Student: The target is a toxin from Lactobacillaceae, possibly just one domain of it: MPHYQLTQQSRFKKHLKQLLQAGRFTQNDFEQVTNYLKTGDPLPEKYDDHVIKSRKPDRALFIKGSWLLIYRVEDLTVRLLDVGRHGDI

The starting nanobody, numbered sequentially along its chain, is: QLQLVESGGGLVQAGGSMRLSCAASGFSSSYEVGWHRQAPGKQRELVAKIFSGITDYDDSVKGRFTISRDNTKNTVYLQMNSLKVEDTAVYYCAAGDFFDDDGDYYWGQGTQVTVSS

Structure prediction before any mutation:
């Protein structure tokens, strides 16, 4: 049961608020993802979690549809870097 | 009308641990909840906050304090480890709707934490 602390950058918070208010995905959709990130449990294949080759060691996953979550694991912390459409971030 | 009640404060020796609780009459999932503290003669400062599992901490408490939320109990916790004398303060629970920048912000009455050397 290793546990990661989730932290965020200010741009992530701004974009998360905008996307949730616009209904691009629900807060429950988001929390399902953050639960996996906090526990370190393997992410289901549907999230397509992968390293971003041009931004190593940053990782991306799809919360729902085309909406990407960009994050970085540093020791016991997962930093949430950005959220948005693939082409915009 | 959101009522917040802090508990768990008291006297503890430096190096010790303590857990604060913030019970609410009802937390919406849209609420960002945080802990603030005010030491004598100082301004009230943010200690930690949580929304949807995302946590933010003041640099002075990173690695020592952990904020968590139990939605089934409408309760937010602050686990404080490796306590220092400079952590002595009145600790306040605070909450506001994450999506409403101009909305009401609710405060508890505070609970005293005193760390003795």
């Amino acid at each position: 049961m290793p546990h990661y602390q989730l932290t965020q950058q200010s741009r992530f918070k701004k974009h998360l608020k905008q996307l949730l208010q616009a209904g691009r995905f629900t807060q429950n959709d988001f929390e399902q993802v953050t639960n996996y990130l906090k526990t370190g449990d393997p992410l289901p294949e549907k999230y397509d979690d992968h390293v971003i080759k041009s931004r190593k060691p940053d990782r991306a996953l799809f919360i729902k549809g085309s909406w990407l979550l960009i994050y970085r694991v540093e020791d016991l912390t997962v930093r949430l870097l950005d959220v948005g459409r693939h082409g915009d971030i | 009308q959101l009522q917040l009640v802090e508990s768990g404060g008291g006297l503890v020796q430096a190096g010790g641990s303590m857990r604060l609780s913030c019970a609410a009459s009802g937390f919406s999932s849209s609420y960002e909840v945080g802990w603030h503290r005010q030491a004598p003669g100082k301004q009230r400062e943010l200690v930690a906050k949580i929304f949807s599992g995302i946590t933010d901490y003041d640099d002075s408490v990173k690695g020592r304090f952990t904020i968590s939320r139990d939605n089934t109990k409408n309760t937010v916790y602050l686990q404080m480890n490796s306590l220092k004398v400079e952590d002595t303060a009145v600790y306040y629970c605070a909450a506001g709707d994450f999506f409403d920048d101009d909305g009401d912000y609710y405060w508890g009455q505070g609970t005293q934490v005193t760390v003795s050397s």

Tutor: All structures and binding outcomes here are computed predictions, not experimental measurements.

Student: In the first trial, is there a gain, a loss or no change from S30P+F51V?

Tutor: A large predicted loss. The binder's Phe51, in CDR2, rests against target Gln27, which Ser30 in CDR1 only grazes. The variant has no reliable placement on the target. Lost aromatic packing or a proline-constrained loop could be responsible. The starting design remains the template, the best so far, on which each trial builds.

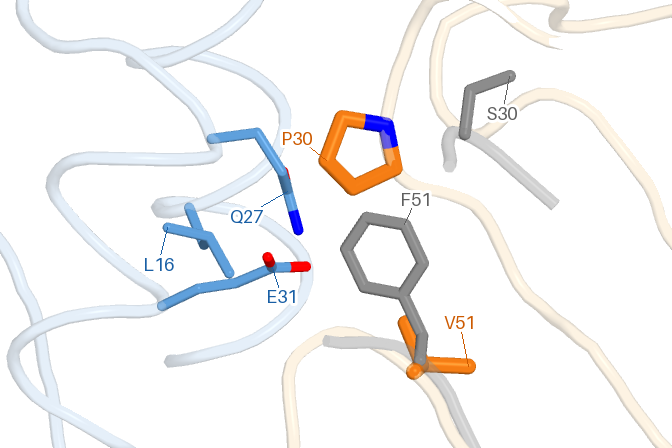
S30P+F51V near target Leu16, Gln27 and Glu31, with old side chains gray, new ones orange and target residues blue. Throughout, dashed lines are the polar contacts of just the one model drawn; the text goes by what most predictions agree on, which may be fewer bonds.

Student: How does S52G change affinity for the target?

Tutor: It is predicted to lower it. Ser52 in CDR2 hydrogen-bonds to target Gln27 and Glu31 and lies against Phe30 and Glu31. Glycine removes the hydroxyl and adds flexibility, which may be why no convincing complex emerges.

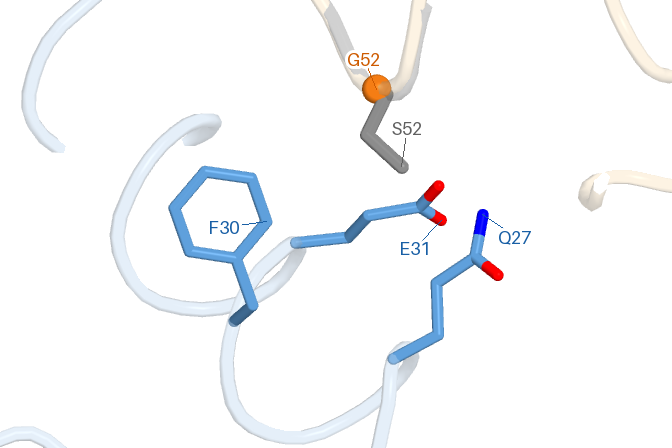
S52G beside target Gln27, Phe30 and Glu31.

Student: Tell me if S29Y+T55H compromises binding.

Tutor: Yes, predicted binding is compromised. The binder's Ser29 hydrogen-bonds through its backbone to target Gln27, while its Thr55 pairs backbone to backbone with target Leu6, in a strand. Bulkier side chains might disturb these bonds, but the variant's position is uncertain, and neither mutation can be singled out.

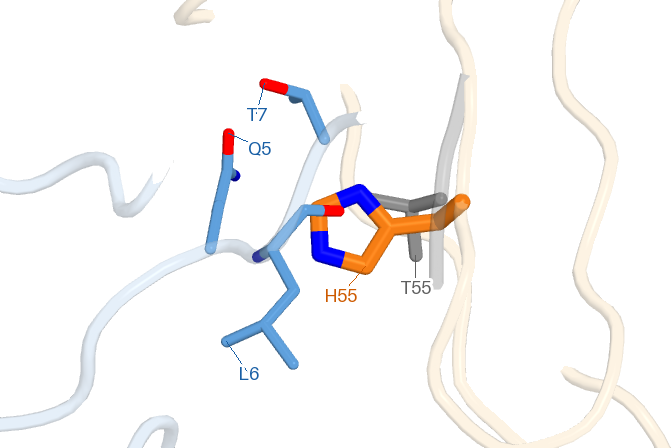
T55H, laid onto the template's pose, near target Gln5, Leu6 and Thr7.

Student: Does D102S make the association less stable?

Tutor: No, computed stability is about the same. Neither aspartate nor serine at this CDR3 position keeps a contact with the target, so the charge appears dispensable. The template retains Asp102.

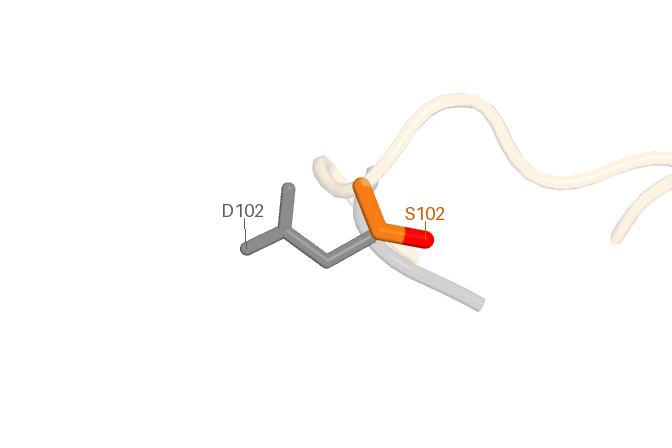
D102S, with no target residue close enough to draw.

Student: If the S52Y+Y57L variant were made, would it lose grip on the target?

Tutor: Yes, its grip is expected to loosen, and it finds no dependable binding position. The binder's small Ser52 sits against the target helix at Phe30 and Glu31, where tyrosine may not fit. Binder Tyr57 only brushes target Gln5, though its replacement could matter too.

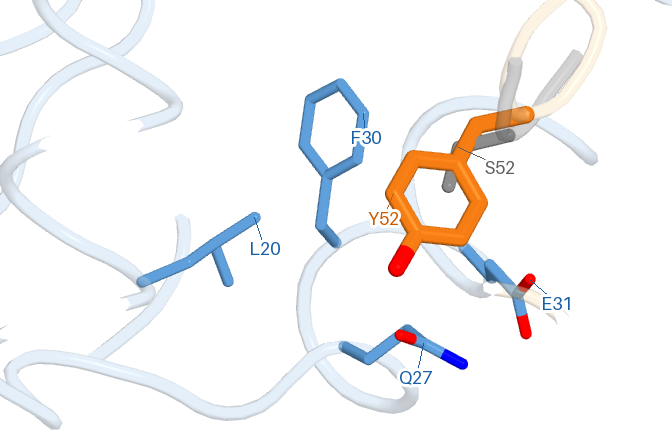
S52Y near target Leu20, Gln27, Phe30 and Glu31.

Student: Gain, loss or no change from S52Y alone?

Tutor: A large predicted loss, again without a credible complex, so tyrosine does harm without Y57L. Since glycine also fares poorly, binder position 52 seems to need a small side chain that can hydrogen-bond to the helix.

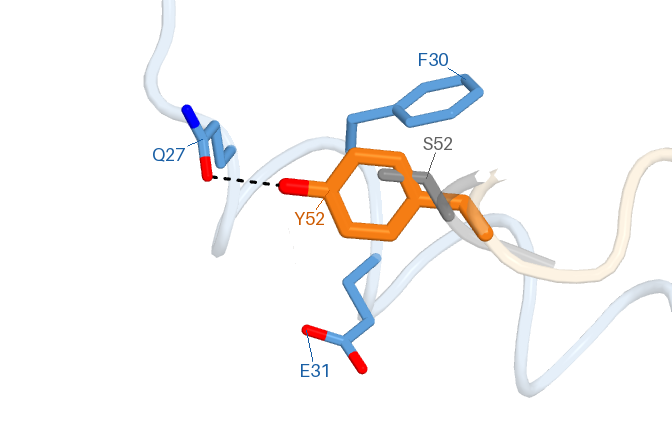
S52Y beside target Gln27, Phe30 and Glu31.

Student: How does G53F change affinity?

Tutor: It leaves predicted affinity about the same. Gly53 in CDR2 scarcely reaches target Leu6 and Lys38, whereas phenylalanine lies across Glu31, Thr34, Asn35 and Lys38. However, binder Ser52 loses its bond to target Gln27 and its packing with Phe30, perhaps cancelling the benefit. The template is unchanged.

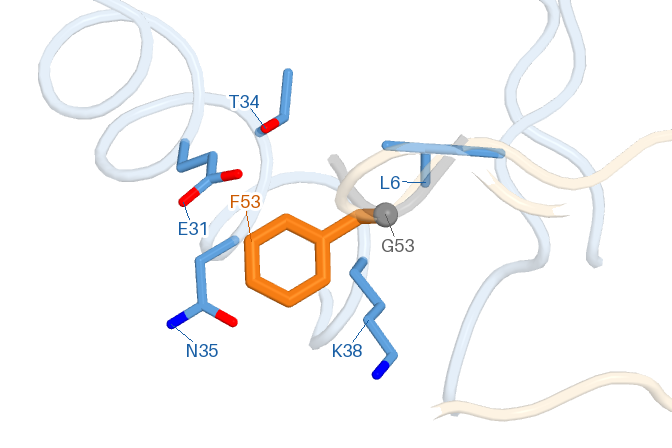
G53F with target Leu6, Glu31, Thr34, Asn35 and Lys38.

Student: Tell me if G53N+G96I compromises binding.

Tutor: It doesn't; it strengthens modelled binding, and both mutations enter the template. Unlike glycine, binder Asn53 hydrogen-bonds to target Thr34, Asn35 and Lys38, although neighbouring Ser52 gives up its bond to target Gln27. An amide both donates and accepts hydrogen bonds, which suits this polar patch. Position 96 in CDR3 has no lasting target contact before or after, but this trial cannot exclude an indirect contribution.

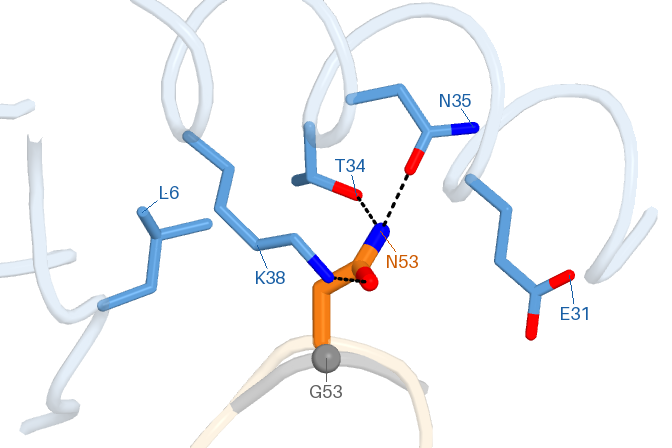
G53N with target Leu6, Glu31, Thr34, Asn35 and Lys38.

Student: Does F51W make the association less stable?

Tutor: No, it is predicted to become more stable. The binder's Phe51 leans on target Gln27; tryptophan keeps that contact and also reaches Leu16 and Leu20. Its larger ring probably buries more of this hydrophobic surface. Trp51 joins the template.

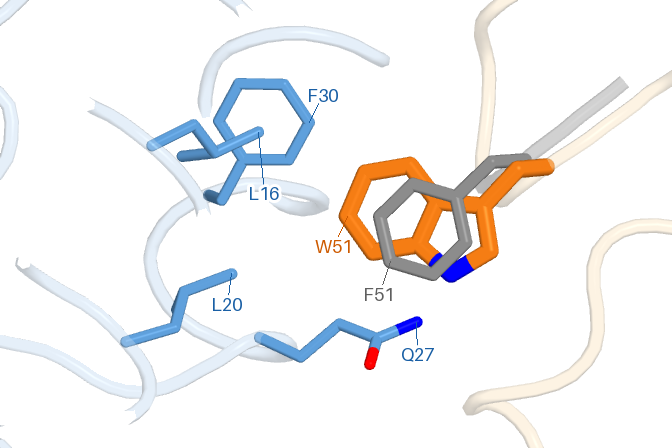
F51W among target Leu16, Leu20, Gln27 and Phe30.

Student: Would an N53Y+F98D variant lose grip?

Tutor: Yes, its computed grip loosens greatly, leaving no trustworthy placement. The binder gives up both the Asn53 amide and the Phe98 ring in CDR3, which lies against target Lys13 and Lys17. Aspartate might look attractive beside lysines, but their long hydrocarbon stems also offer a ring good packing. Either mutation could explain the loss.

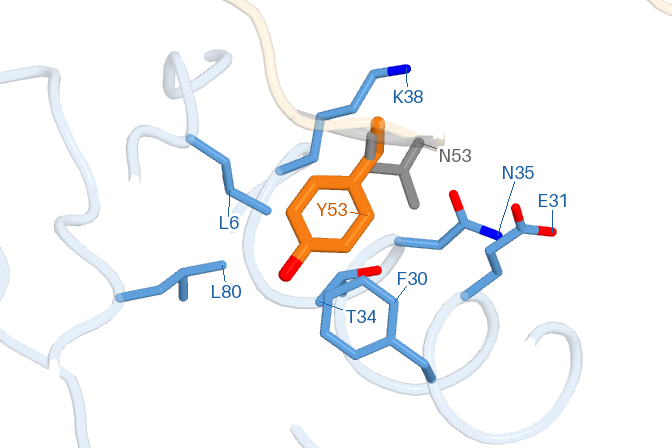
N53Y, laid onto the template's pose, with target Leu6, Phe30, Glu31, Thr34, Asn35, Lys38 and Leu80.

Student: Gain, loss or no change from N53Y+I54L?

Tutor: A large predicted loss. Binder Tyr53 covers the helix and bonds to target Asn35, but the bonds to Thr34 and Lys38 disappear. Binder Ile54 nestles among target Thr7, Gln8, Phe30 and Leu80, whereas leucine meets Leu6, Gln8 and Phe30. The binder also loses Thr55's backbone pairing with target Leu6 and Tyr57's packing against target Gln5. That suggests a displaced CDR2, despite a new bond from its Asp56 to target Gln8.

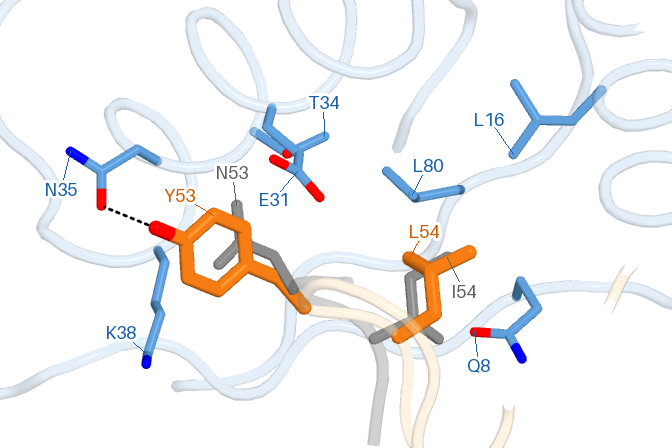
N53Y+I54L with target Gln8, Leu16, Glu31, Thr34, Asn35, Lys38 and Leu80.

Student: What does N53G do to affinity?

Tutor: It lowers predicted affinity. Restoring glycine removes the hydrogen bonds to target Thr34, Asn35 and Lys38, though binder Ser52 regains contact with target Phe30. Because the binder still carries Ile96, this trial shows that Asn53 contributes in its own right.

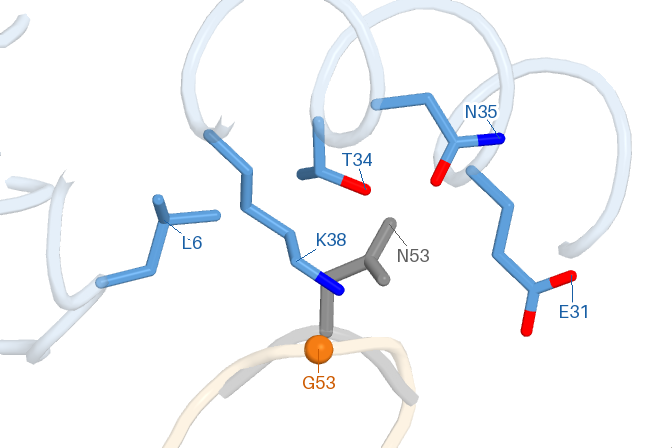
N53G with target Leu6, Glu31, Thr34, Asn35 and Lys38.

Student: Tell me if N53S compromises binding.

Tutor: Yes, modelled binding suffers. Serine bonds to target Lys38 but seems too short to engage Thr34 and Asn35 as well. Binder Thr55 gains a bond to the backbone of target Leu6, while binder Tyr57 slips off target Gln5. Polarity alone apparently cannot replace the amide.

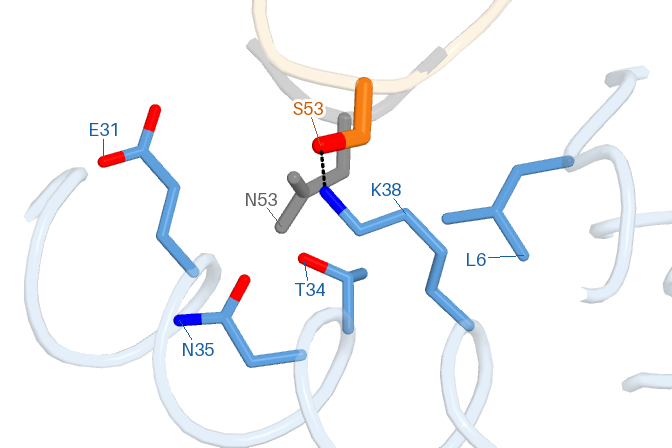
N53S with target Leu6, Glu31, Thr34, Asn35 and Lys38.

Student: Does V33I make the association less stable?

Tutor: No, the computed association becomes more stable, and Ile33 enters the template. Neither side chain at this CDR1 position steadily touches the target. Nearby, binder Ser29 gains a hydrogen bond to target Gln27, while binder Glu32 loses its salt bridge to target Lys13. The loop may settle differently, but the contacts don't clearly explain the gain.

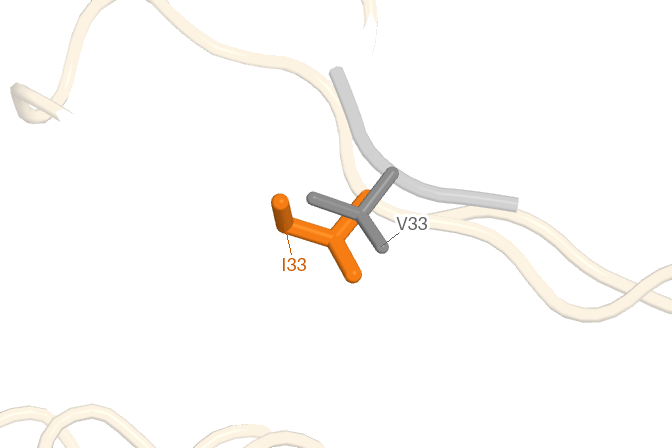
V33I, with no target residue close enough to draw.

Student: If N53Y+I54V were made, would it lose grip?

Tutor: Yes, its grip is expected to loosen. Binder Tyr53 lies along the helix without asparagine's hydrogen bonds, and the shorter Val54 no longer reaches target Thr7. The binder's Ser52 gains bonds to target Gln27 and Thr34, but its Ser29 loses one to Gln27, and its Thr55 trades a bond with target Gln5 for one with Leu6. The mutations' separate effects are unresolved.

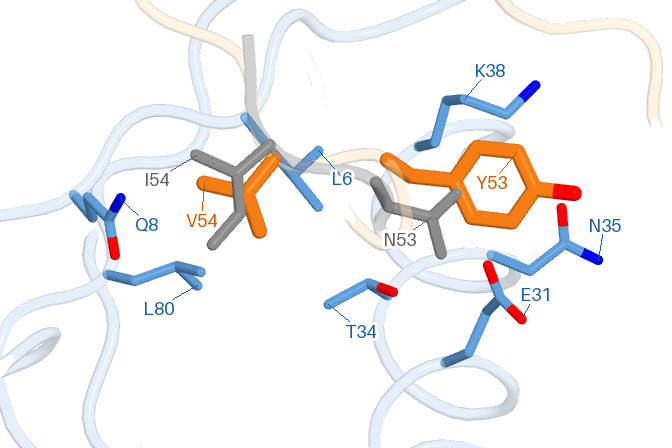
N53Y+I54V with target Leu6, Gln8, Glu31, Thr34, Asn35, Lys38 and Leu80.

Student: Gain, loss or no change from N53K?

Tutor: A large predicted loss. Lysine keeps a hydrogen bond to target Asn35 but not to Thr34 or Lys38, and binder Thr55 loses its backbone bond to target Gln5. Placing a positive charge against target Lys38 plausibly adds repulsion.

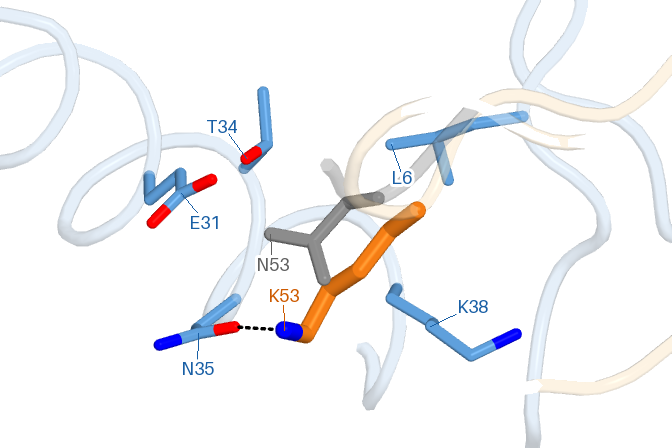
N53K with target Leu6, Glu31, Thr34, Asn35 and Lys38.

Student: How does F99V change affinity?

Tutor: It sharply lowers predicted affinity. Phe99 in CDR3 spans target Lys17, Leu20 and Gln21, while valine reaches only Leu20. The binder's Ser29, Asn53 and Thr55 also lose hydrogen bonds, so the ring may help seat the whole nanobody. Binder Phe98 picks up target Leu20 and binder Glu32 regains its salt bridge, but these do not compensate.

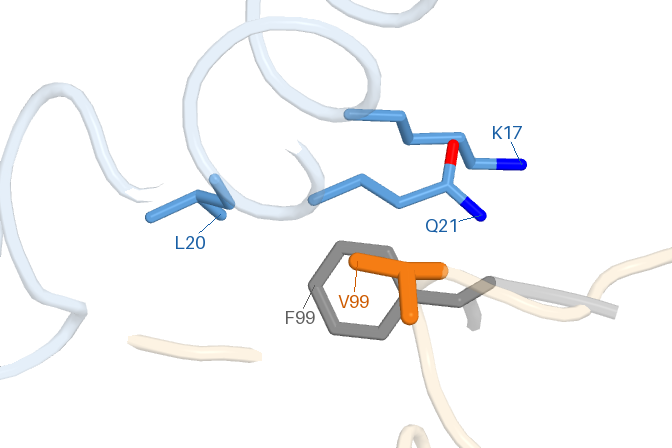
F99V beside target Lys17, Leu20 and Gln21.

Student: Tell me if I54L alone compromises binding.

Tutor: Yes, binding is predicted to weaken. Leucine retains contact with target Gln8, Phe30 and Leu80 and exchanges Thr7 for Leu6. So small a difference explains little, though isoleucine's branching near the backbone may better suit this recess between strand and helix. The template keeps Ile54.

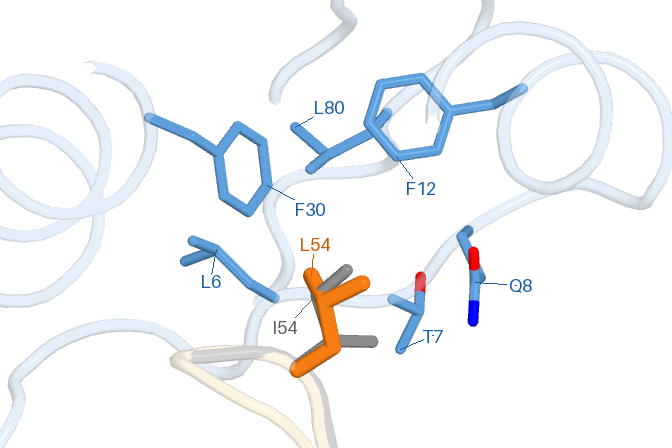
I54L among target Leu6, Thr7, Gln8, Phe12, Phe30 and Leu80.

Student: Which design is best overall?

Tutor: The template carrying V33I+F51W+G53N+G96I, which is predicted to bind far better than the starting design, with a confidently modelled interface: QLQLVESGGGLVQAGGSMRLSCAASGFSSSYEIGWHRQAPGKQRELVAKIWSNITDYDDSVKGRFTISRDNTKNTVYLQMNSLKVEDTAVYYCAAIDFFDDDGDYYWGQGTQVTVSS

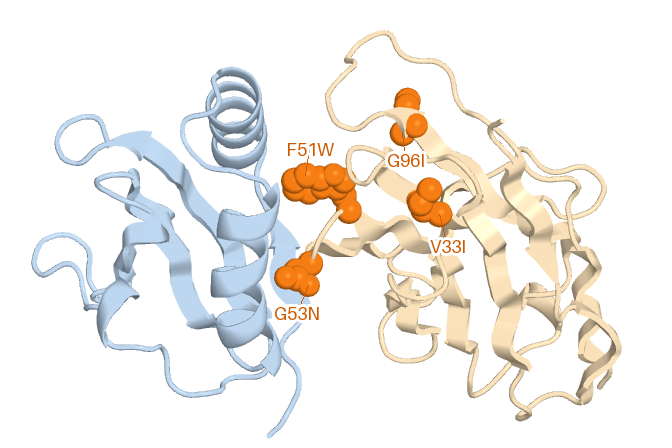
The final complex, with the target pale blue, the binder pale orange and side chains that differ from the start as orange spheres.

Student: What does this target want from a binder?

Tutor: The predictions favor a CDR2 fitted closely between the target's helices and strand. Binder position 51 suits a large aromatic, with tryptophan covering target Leu16, Leu20, Gln27 and Phe30. Position 52 suits a small serine bonding to target Glu31, and position 53 an asparagine bonding to target Thr34, Asn35 and Lys38. Binder Ile54 fills the space by target Phe30 and Leu80, while binder Thr55 pairs with the strand at target Gln5 and Leu6.

In CDR3, the favored design lays Phe98 and Phe99 along the target helix from Lys13 to Gln21. It also has salt bridges from binder Asp101 to target Lys17 and from framework Arg69 to target Glu31, though no trial tests them. Binder Ile33 seems to help indirectly, and the role of its Ile96 is unresolved.

The predictions disfavor glycine or tyrosine at binder position 52, shrinking Asn53 or making it positive, replacing Ile54 with leucine, and trimming Phe99 to valine. Added bulk appears to pay where it reaches hydrophobic surface, while the polar helix patch favors well-placed hydrogen bonds.